Biochemist: The target is a type II toxin-antitoxin system RelE family toxin from Planococcaceae: MLKILLDKQPRKFLQKQEKSVQLRIYNALQGLKEIPPVGDIRKMQGRQDSYRLRVGTYRAIYTIDYVSETVHILTIDNRGSIY

The starting nanobody, numbered sequentially along its chain, is: QVQLVESGGGLVQAGDSLRLACAASGITVDDYAMGWFRQAPGKEREYIARIVPPLRITYYADSVKGRYTISRDNAKNTAYLQMNSLKPEDTANYYCAALKDDFGDFRSSDYIYWGQGTQVTVSS

This is the structural model for those sequences.
Amino acid sequence: MLKILLDKQPRKFLQKQEKSVQLRIYNALQGLKEIPPVGDIRKMQGRQDSYRLRVGTYRAIYTIDYVSETVHILTIDNRGSIY
Amino acid sequence: QVQLVESGGGLVQAGDSLRLACAASGITVDDYAMGWFRQAPGKEREYIARIVPPLRITYYADSVKGRYTISRDNAKNTAYLQMNSLKPEDTANYYCAALKDDFGDFRSSDYIYWGQGTQVTVSS
């Protein structure tokens, strides 16, 4: 089963959210451990091995490293953020 | 060099409580899924509990749910297992383990780092 590692930004983002949002996003990320991944997923155009997972109004950008069998969560944000 | 050292085991009576500690060096416990496992003589290693890094979410095996609590102290770089209402069936060698995965796992084969264990014996 794939491992999941969150980068610093996603880790801090989740820590700031209410518990219900934390658990909703955390549970959705578990679907990425499946082969094929489970979730509202789209491949990113113009980016090699990059994907987007949508969870309600939130989105996670991730990559898969098949050699290390690891999903790297690069960013999580709320859709429509201007920052 | 990664080292996990369990402590806090001992001989107690049924109904007693114990607190196990797993002091870590060479890794930061806040970056790892920290798990507890136990093994009684002649039995396979049994998953007990884990605590995962980003949200401190805890998971427990059904056999200990409600009686055991896993936690960690980042300042001491230590994971803990509080065991309440101990039964003779809880007698085992208890191991802590670490896995670099923000979700962890219940399978002992997935864990990379292991302590030497601490014995817990519960007499009736």

Every structure and binding effect we discuss is computed, not measured.

What does L99R do in the binder's CDR3?

Structural biologist: It is predicted to weaken binding sharply. Leu99 only grazes the target's Lys3, and with arginine there is no reliable pose. A positive charge beside that lysine may be unwelcome.

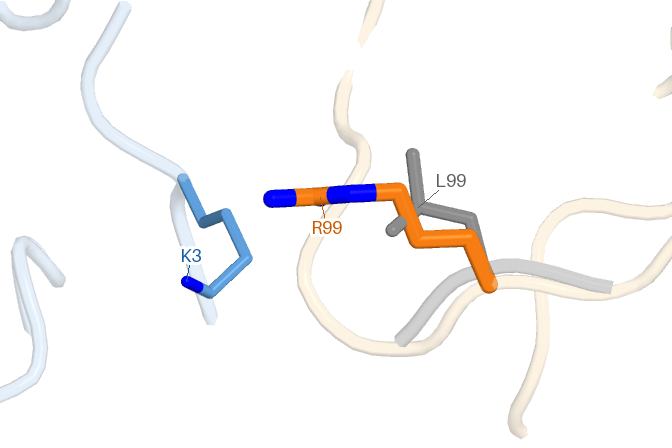
L99R laid onto the earlier pose beside target Lys3, with the old side chain gray, the new one orange and target residues blue. Throughout, dashed lines are the polar contacts of just the one model drawn; only those that persist from model to model count as bonds in the text.

Biochemist: And D101G, in the same loop?

Structural biologist: The predicted effect is strongly negative. Asp101 rests against the target's Lys3, hydrogen-bonds to its Ile4 backbone and forms a salt bridge with its Lys33. Glycine has no side chain for those jobs, which probably explains why the complex becomes uncertain.

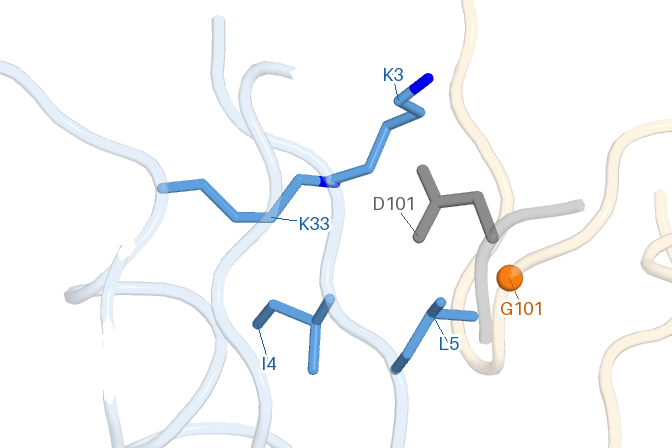
D101G with target Lys3, Ile4, Leu5 and Lys33.

Biochemist: What about P53W in CDR2?

Structural biologist: It is predicted to weaken binding, and yields no dependable pose. Pro53 merely brushes the target's Arg11, so lost contacts explain little. Tryptophan may be too bulky, or the loop may need proline's rigidity.

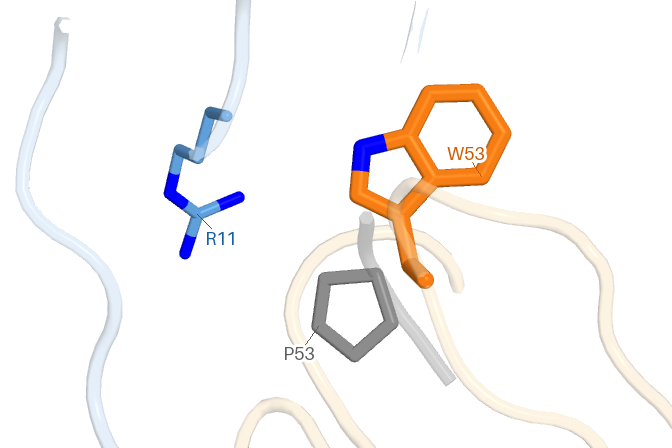
P53W with target Arg11.

Biochemist: How does P54F fare next door?

Structural biologist: The predicted effect is positive, and this mutant becomes the incumbent. Pro54 packs against the target's Leu6. Phe54 keeps that contact, reaches the target's Arg11 and Gln15, and makes a backbone hydrogen bond to Gln15. The larger side chain seems to cover more of this helix. Elsewhere, the binder's Phe103 gains a backbone hydrogen bond to target Tyr26, while its Leu55 leaves target Gln22.

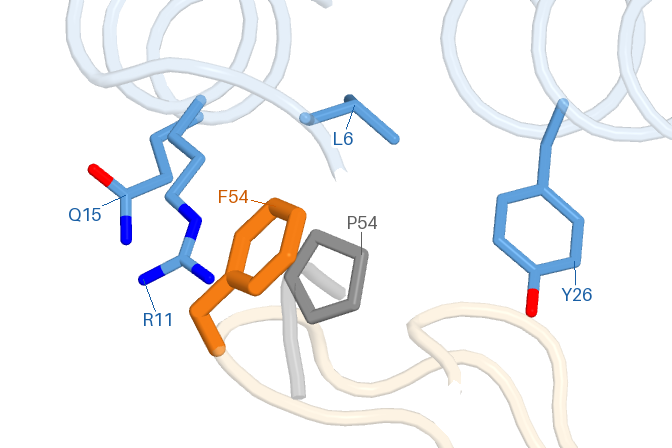
P54F with target Leu6, Arg11, Gln15 and Tyr26.

Biochemist: Staying in CDR2, what does R56N do?

Structural biologist: Predicted binding is about the same, so the incumbent stays. Arg56 hardly meets the target's Lys19, whereas Asn56 makes a backbone hydrogen bond to it. The bond from the binder's Phe103 to target Tyr26 disappears, perhaps cancelling that gain.

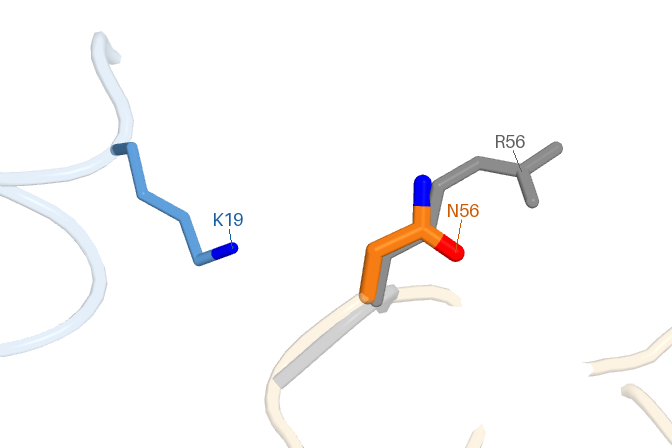
R56N with target Lys19.

Biochemist: What about D31R/V52T/D110S, one substitution in each CDR?

Structural biologist: The combination is predicted to strengthen binding and is carried forward. Asp31 grazes the target's Arg11, while Arg31 has no lasting contact. Thr52 sits against target Tyr26 as valine did, and Ser110 just reaches target Met1, where aspartate had no stable contact.

More happens around them. The binder's Arg50 and Tyr59 gain hydrogen bonds to target Gln30, and its Leu55 trades target Gln15 for Gln22. Its Phe54 loses the packing against target Leu6 and the bond to Gln15. The new polar contacts may help, but no single substitution can take the credit.

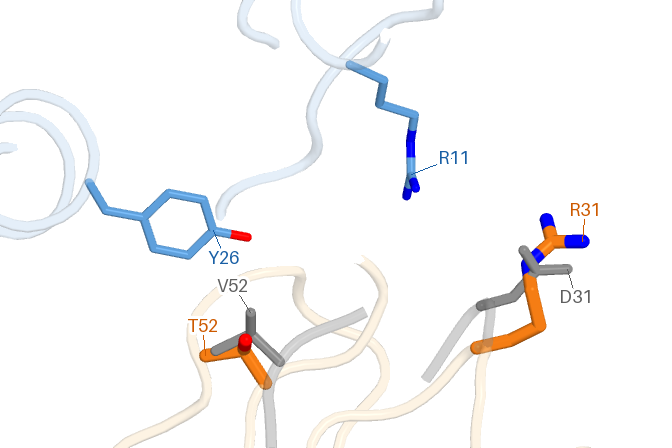
V52T and D31R with target Arg11 and Tyr26.

Biochemist: Back in CDR3, what happens with D102Y?

Structural biologist: It is predicted to weaken binding greatly. Asp102 pairs backbone to backbone with the target's Ile4, packs against its Leu5 and Leu6, hydrogen-bonds to the Leu6 backbone and forms a salt bridge with its Arg11. Tyrosine keeps the pairing and packs against Ile4 and Leu6, but loses the Leu5 contact, the Leu6 bond and the salt bridge. Extra bulk apparently cannot replace a well-placed carboxylate.

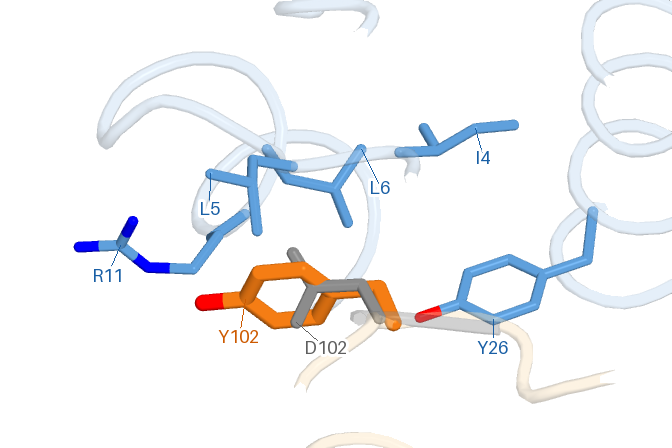
D102Y with target Ile4, Leu5, Leu6, Arg11 and Tyr26.

Biochemist: And T52Y/L55W/D105E?

Structural biologist: The predicted effect is heavily negative, with no trustworthy pose. In the incumbent, Thr52 and Leu55 both lie against the target's Tyr26, Leu55 also meets its Gln22, and Asp105 pairs with its Lys33. Two large rings could crowd Tyr26, and glutamate could misplace the charge, but these causes cannot be separated.

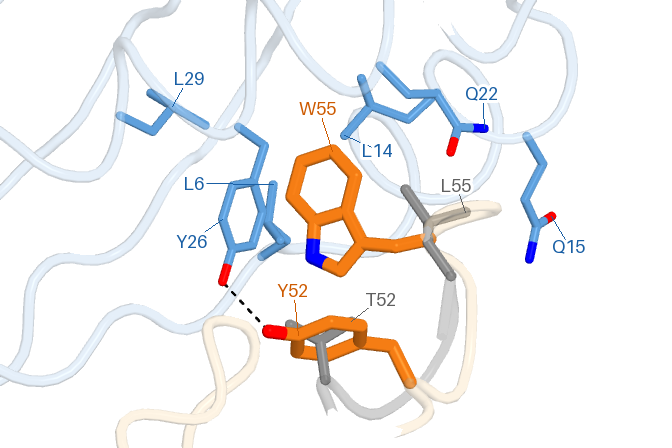
L55W and T52Y with target Leu6, Leu14, Gln15, Gln22, Tyr26 and Leu29.

Biochemist: How does P53V/D102Y/D105G do?

Structural biologist: Predicted binding is far weaker, and the pose is unresolved. Pro53 has no persistent target contact, but the other substitutions remove the acids that pair with the target's Arg11 and Lys33. D102Y is damaging alone, so it may account for much of this.

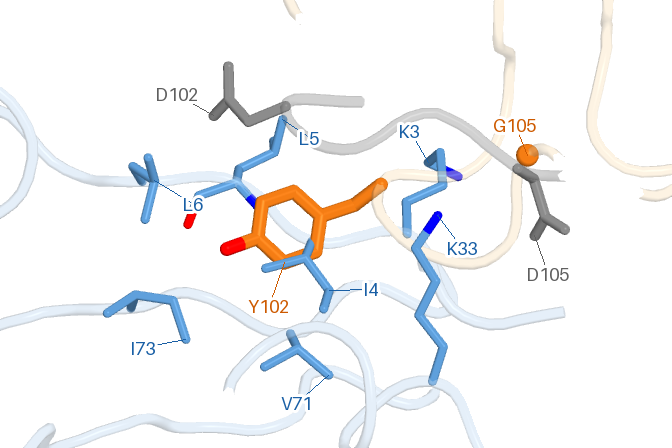
D102Y and D105G laid onto the earlier pose, with target Lys3, Ile4, Leu5, Leu6, Lys33, Val71 and Ile73.

Biochemist: What about P53S/F103Y/R107K?

Structural biologist: This mutant is predicted to weaken binding substantially. Phe103 nestles among the target's Ile4, Leu6, Tyr26, Leu29 and Gln30, and tyrosine keeps all but Gln30. Lys107 loses arginine's contact with target Met1, while Ser53, like proline, stays off the target.

The binder's Phe54 picks up target Leu14, but the Arg50 and Tyr59 bonds to target Gln30 vanish, as does the Asp105 salt bridge. A hydroxyl may fit poorly in this mostly hydrophobic site, though it is only one of three changes.

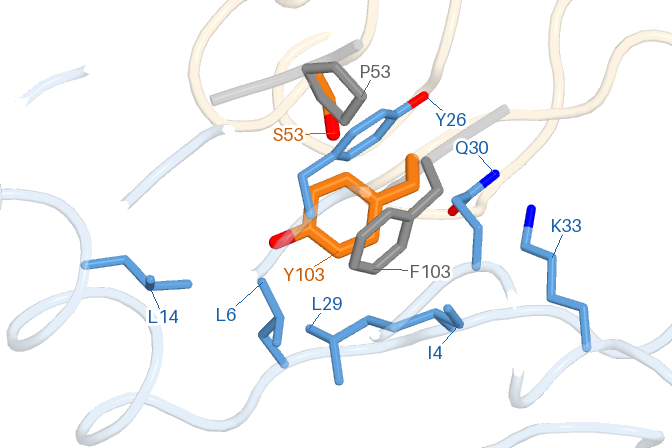
F103Y and P53S with target Ile4, Leu6, Leu14, Tyr26, Leu29, Gln30 and Lys33.

Biochemist: And F103I by itself?

Structural biologist: It is predicted to strengthen binding greatly, giving a new incumbent. Isoleucine retains the target's Ile4, Tyr26, Leu29 and Gln30, gives up Leu6 and adds Lys33. The binder's Leu55 now reaches target Gln15 and its Ile57 reaches Gln22, although Tyr59 loses its bond to Gln30. A compact, branched hydrophobe may fit between the target's strand and helix better than a ring, letting CDR2 settle closer.

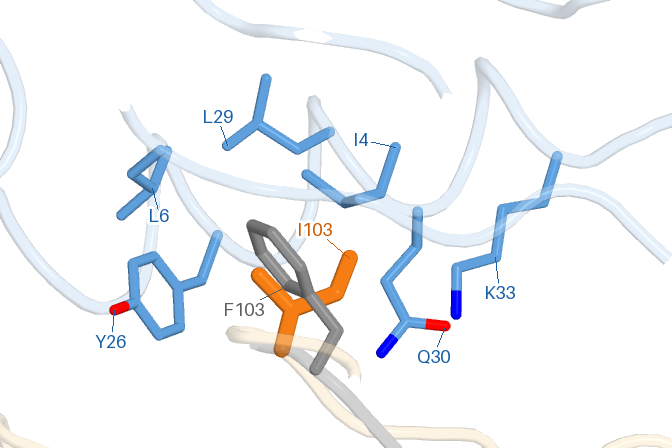
F103I with target Ile4, Leu6, Tyr26, Leu29, Gln30 and Lys33.

Biochemist: What comes of F54V/D101N/I103T?

Structural biologist: The predicted effect is severely negative, and no convincing pose emerges. Valine shortens the side chain lying against the target's Arg11, asparagine removes the charge that pairs with its Lys33, and threonine puts a hydroxyl near its Ile4 and Leu29. Any of these could contribute.

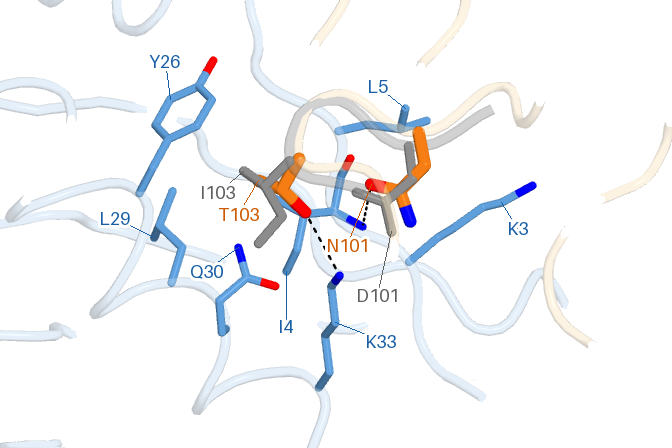
I103T and D101N with target Lys3, Ile4, Leu5, Tyr26, Leu29, Gln30 and Lys33.

Biochemist: What does F54R do?

Structural biologist: The predicted effect is essentially neutral, and Phe54 stays. Arginine packs against the target's Arg11 as phenylalanine does, despite bringing like charges together. Their flat guanidinium groups may stack, which would suggest that reach and surface matter more here than charge.

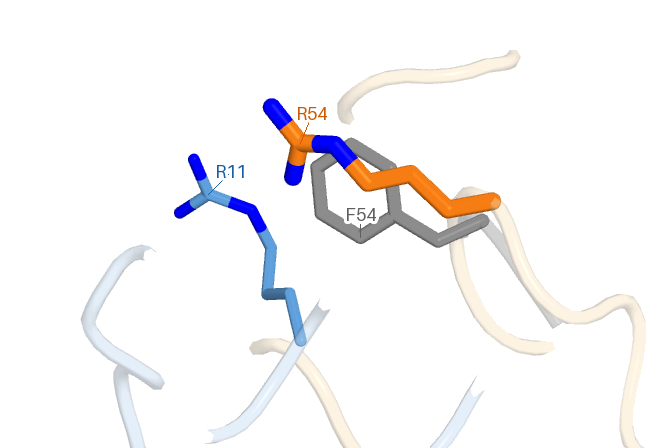
F54R with target Arg11.

Biochemist: And P53L/I57V/D101L?

Structural biologist: Together they are predicted to weaken binding drastically, leaving the pose uncertain. Pro53 makes no regular contact, while Ile57 covers the target's Gln22, Leu23 and Tyr26, and valine offers less surface. Leucine at 101 can supply neither the hydrogen bond to target Ile4 nor the salt bridge to Lys33. That loss echoes D101G, though it is not isolated here.

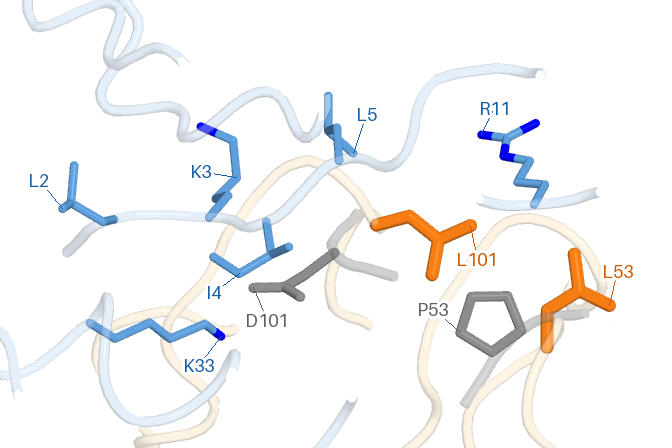
D101L and P53L laid onto the earlier pose, with target Leu2, Lys3, Ile4, Leu5, Arg11 and Lys33.

Biochemist: How about D102P?

Structural biologist: The predicted effect is very negative, with no credible pose. Like tyrosine, proline removes the carboxylate that engages the target's Arg11 and Leu6 backbone. It also lacks a backbone NH and restricts the chain, which could disrupt the pairing with target Ile4.

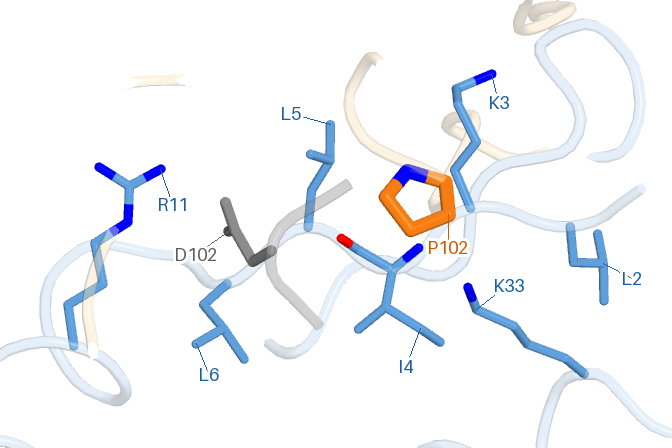
D102P laid onto the earlier pose, with target Leu2, Lys3, Ile4, Leu5, Leu6, Arg11 and Lys33.

Biochemist: What does I57H do in CDR2?

Structural biologist: It leaves predicted binding roughly unchanged, so Ile57 stays. Histidine keeps the packing against the target's Gln22, Leu23 and Tyr26, adds its Lys19 and hydrogen-bonds to Gln22. Meanwhile the binder's Tyr59 loses a hydrogen bond to target Asn27, possibly offsetting those gains.

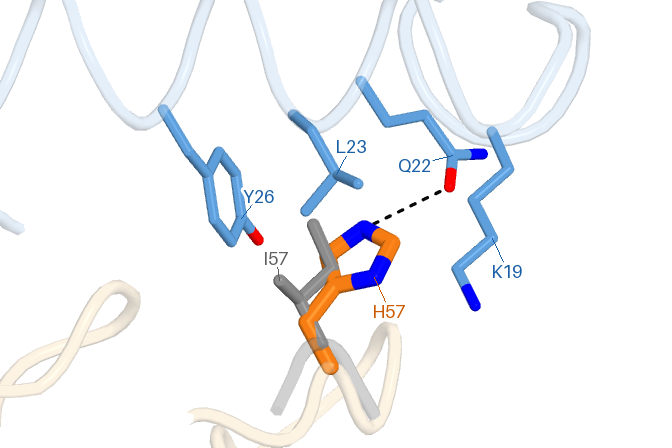
I57H with target Lys19, Gln22, Leu23 and Tyr26.

Biochemist: Which design is best overall?

Structural biologist: The one carrying D31R/V52T/P54F/F103I/D110S, which has a confidently modelled interface and is predicted to bind far better than the start.

Its sequence is: QVQLVESGGGLVQAGDSLRLACAASGITVDRYAMGWFRQAPGKEREYIARITPFLRITYYADSVKGRYTISRDNAKNTAYLQMNSLKPEDTANYYCAALKDDIGDFRSSSYIYWGQGTQVTVSS

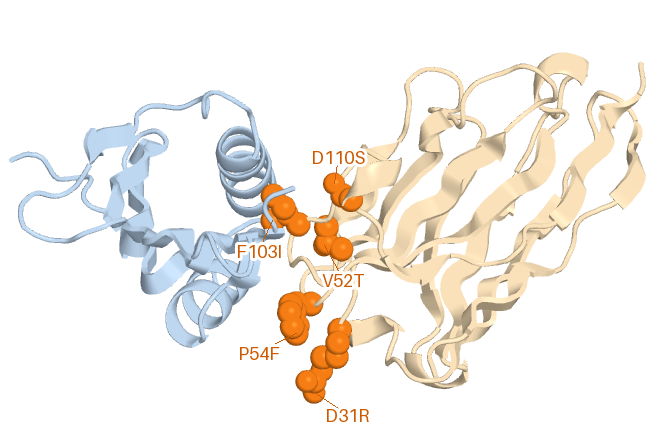
The final complex, with the target pale blue, the binder pale orange and side chains that differ from the start as orange spheres.

Biochemist: So what does this target want from a binder?

Structural biologist: The predictions favor an acidic CDR3 lying along the target's strand from Lys3 to Leu6. The binder's Asp101 and Asp102 bond to that backbone and pair with target Lys33 and Arg11, respectively, while Asp105 also engages Lys33. At binder position 103, they favor isoleucine over phenylalanine for the mostly hydrophobic site around target Ile4, Tyr26 and Leu29.

CDR2 covers the target's helices. Position 54 suits a large side chain, phenylalanine or arginine, against target Arg11. Thr52, Leu55 and either isoleucine or histidine at 57 surround target Tyr26, and Tyr59 bonds to target Asn27 in the best design.

The predictions argue against removing the carboxylate at 101 or 102, and against arginine at 99 or tryptophan at 53. Large rings at 52 and 55 and hydroxyl-bearing side chains at 103 also look risky, though that evidence comes only from combined substitutions.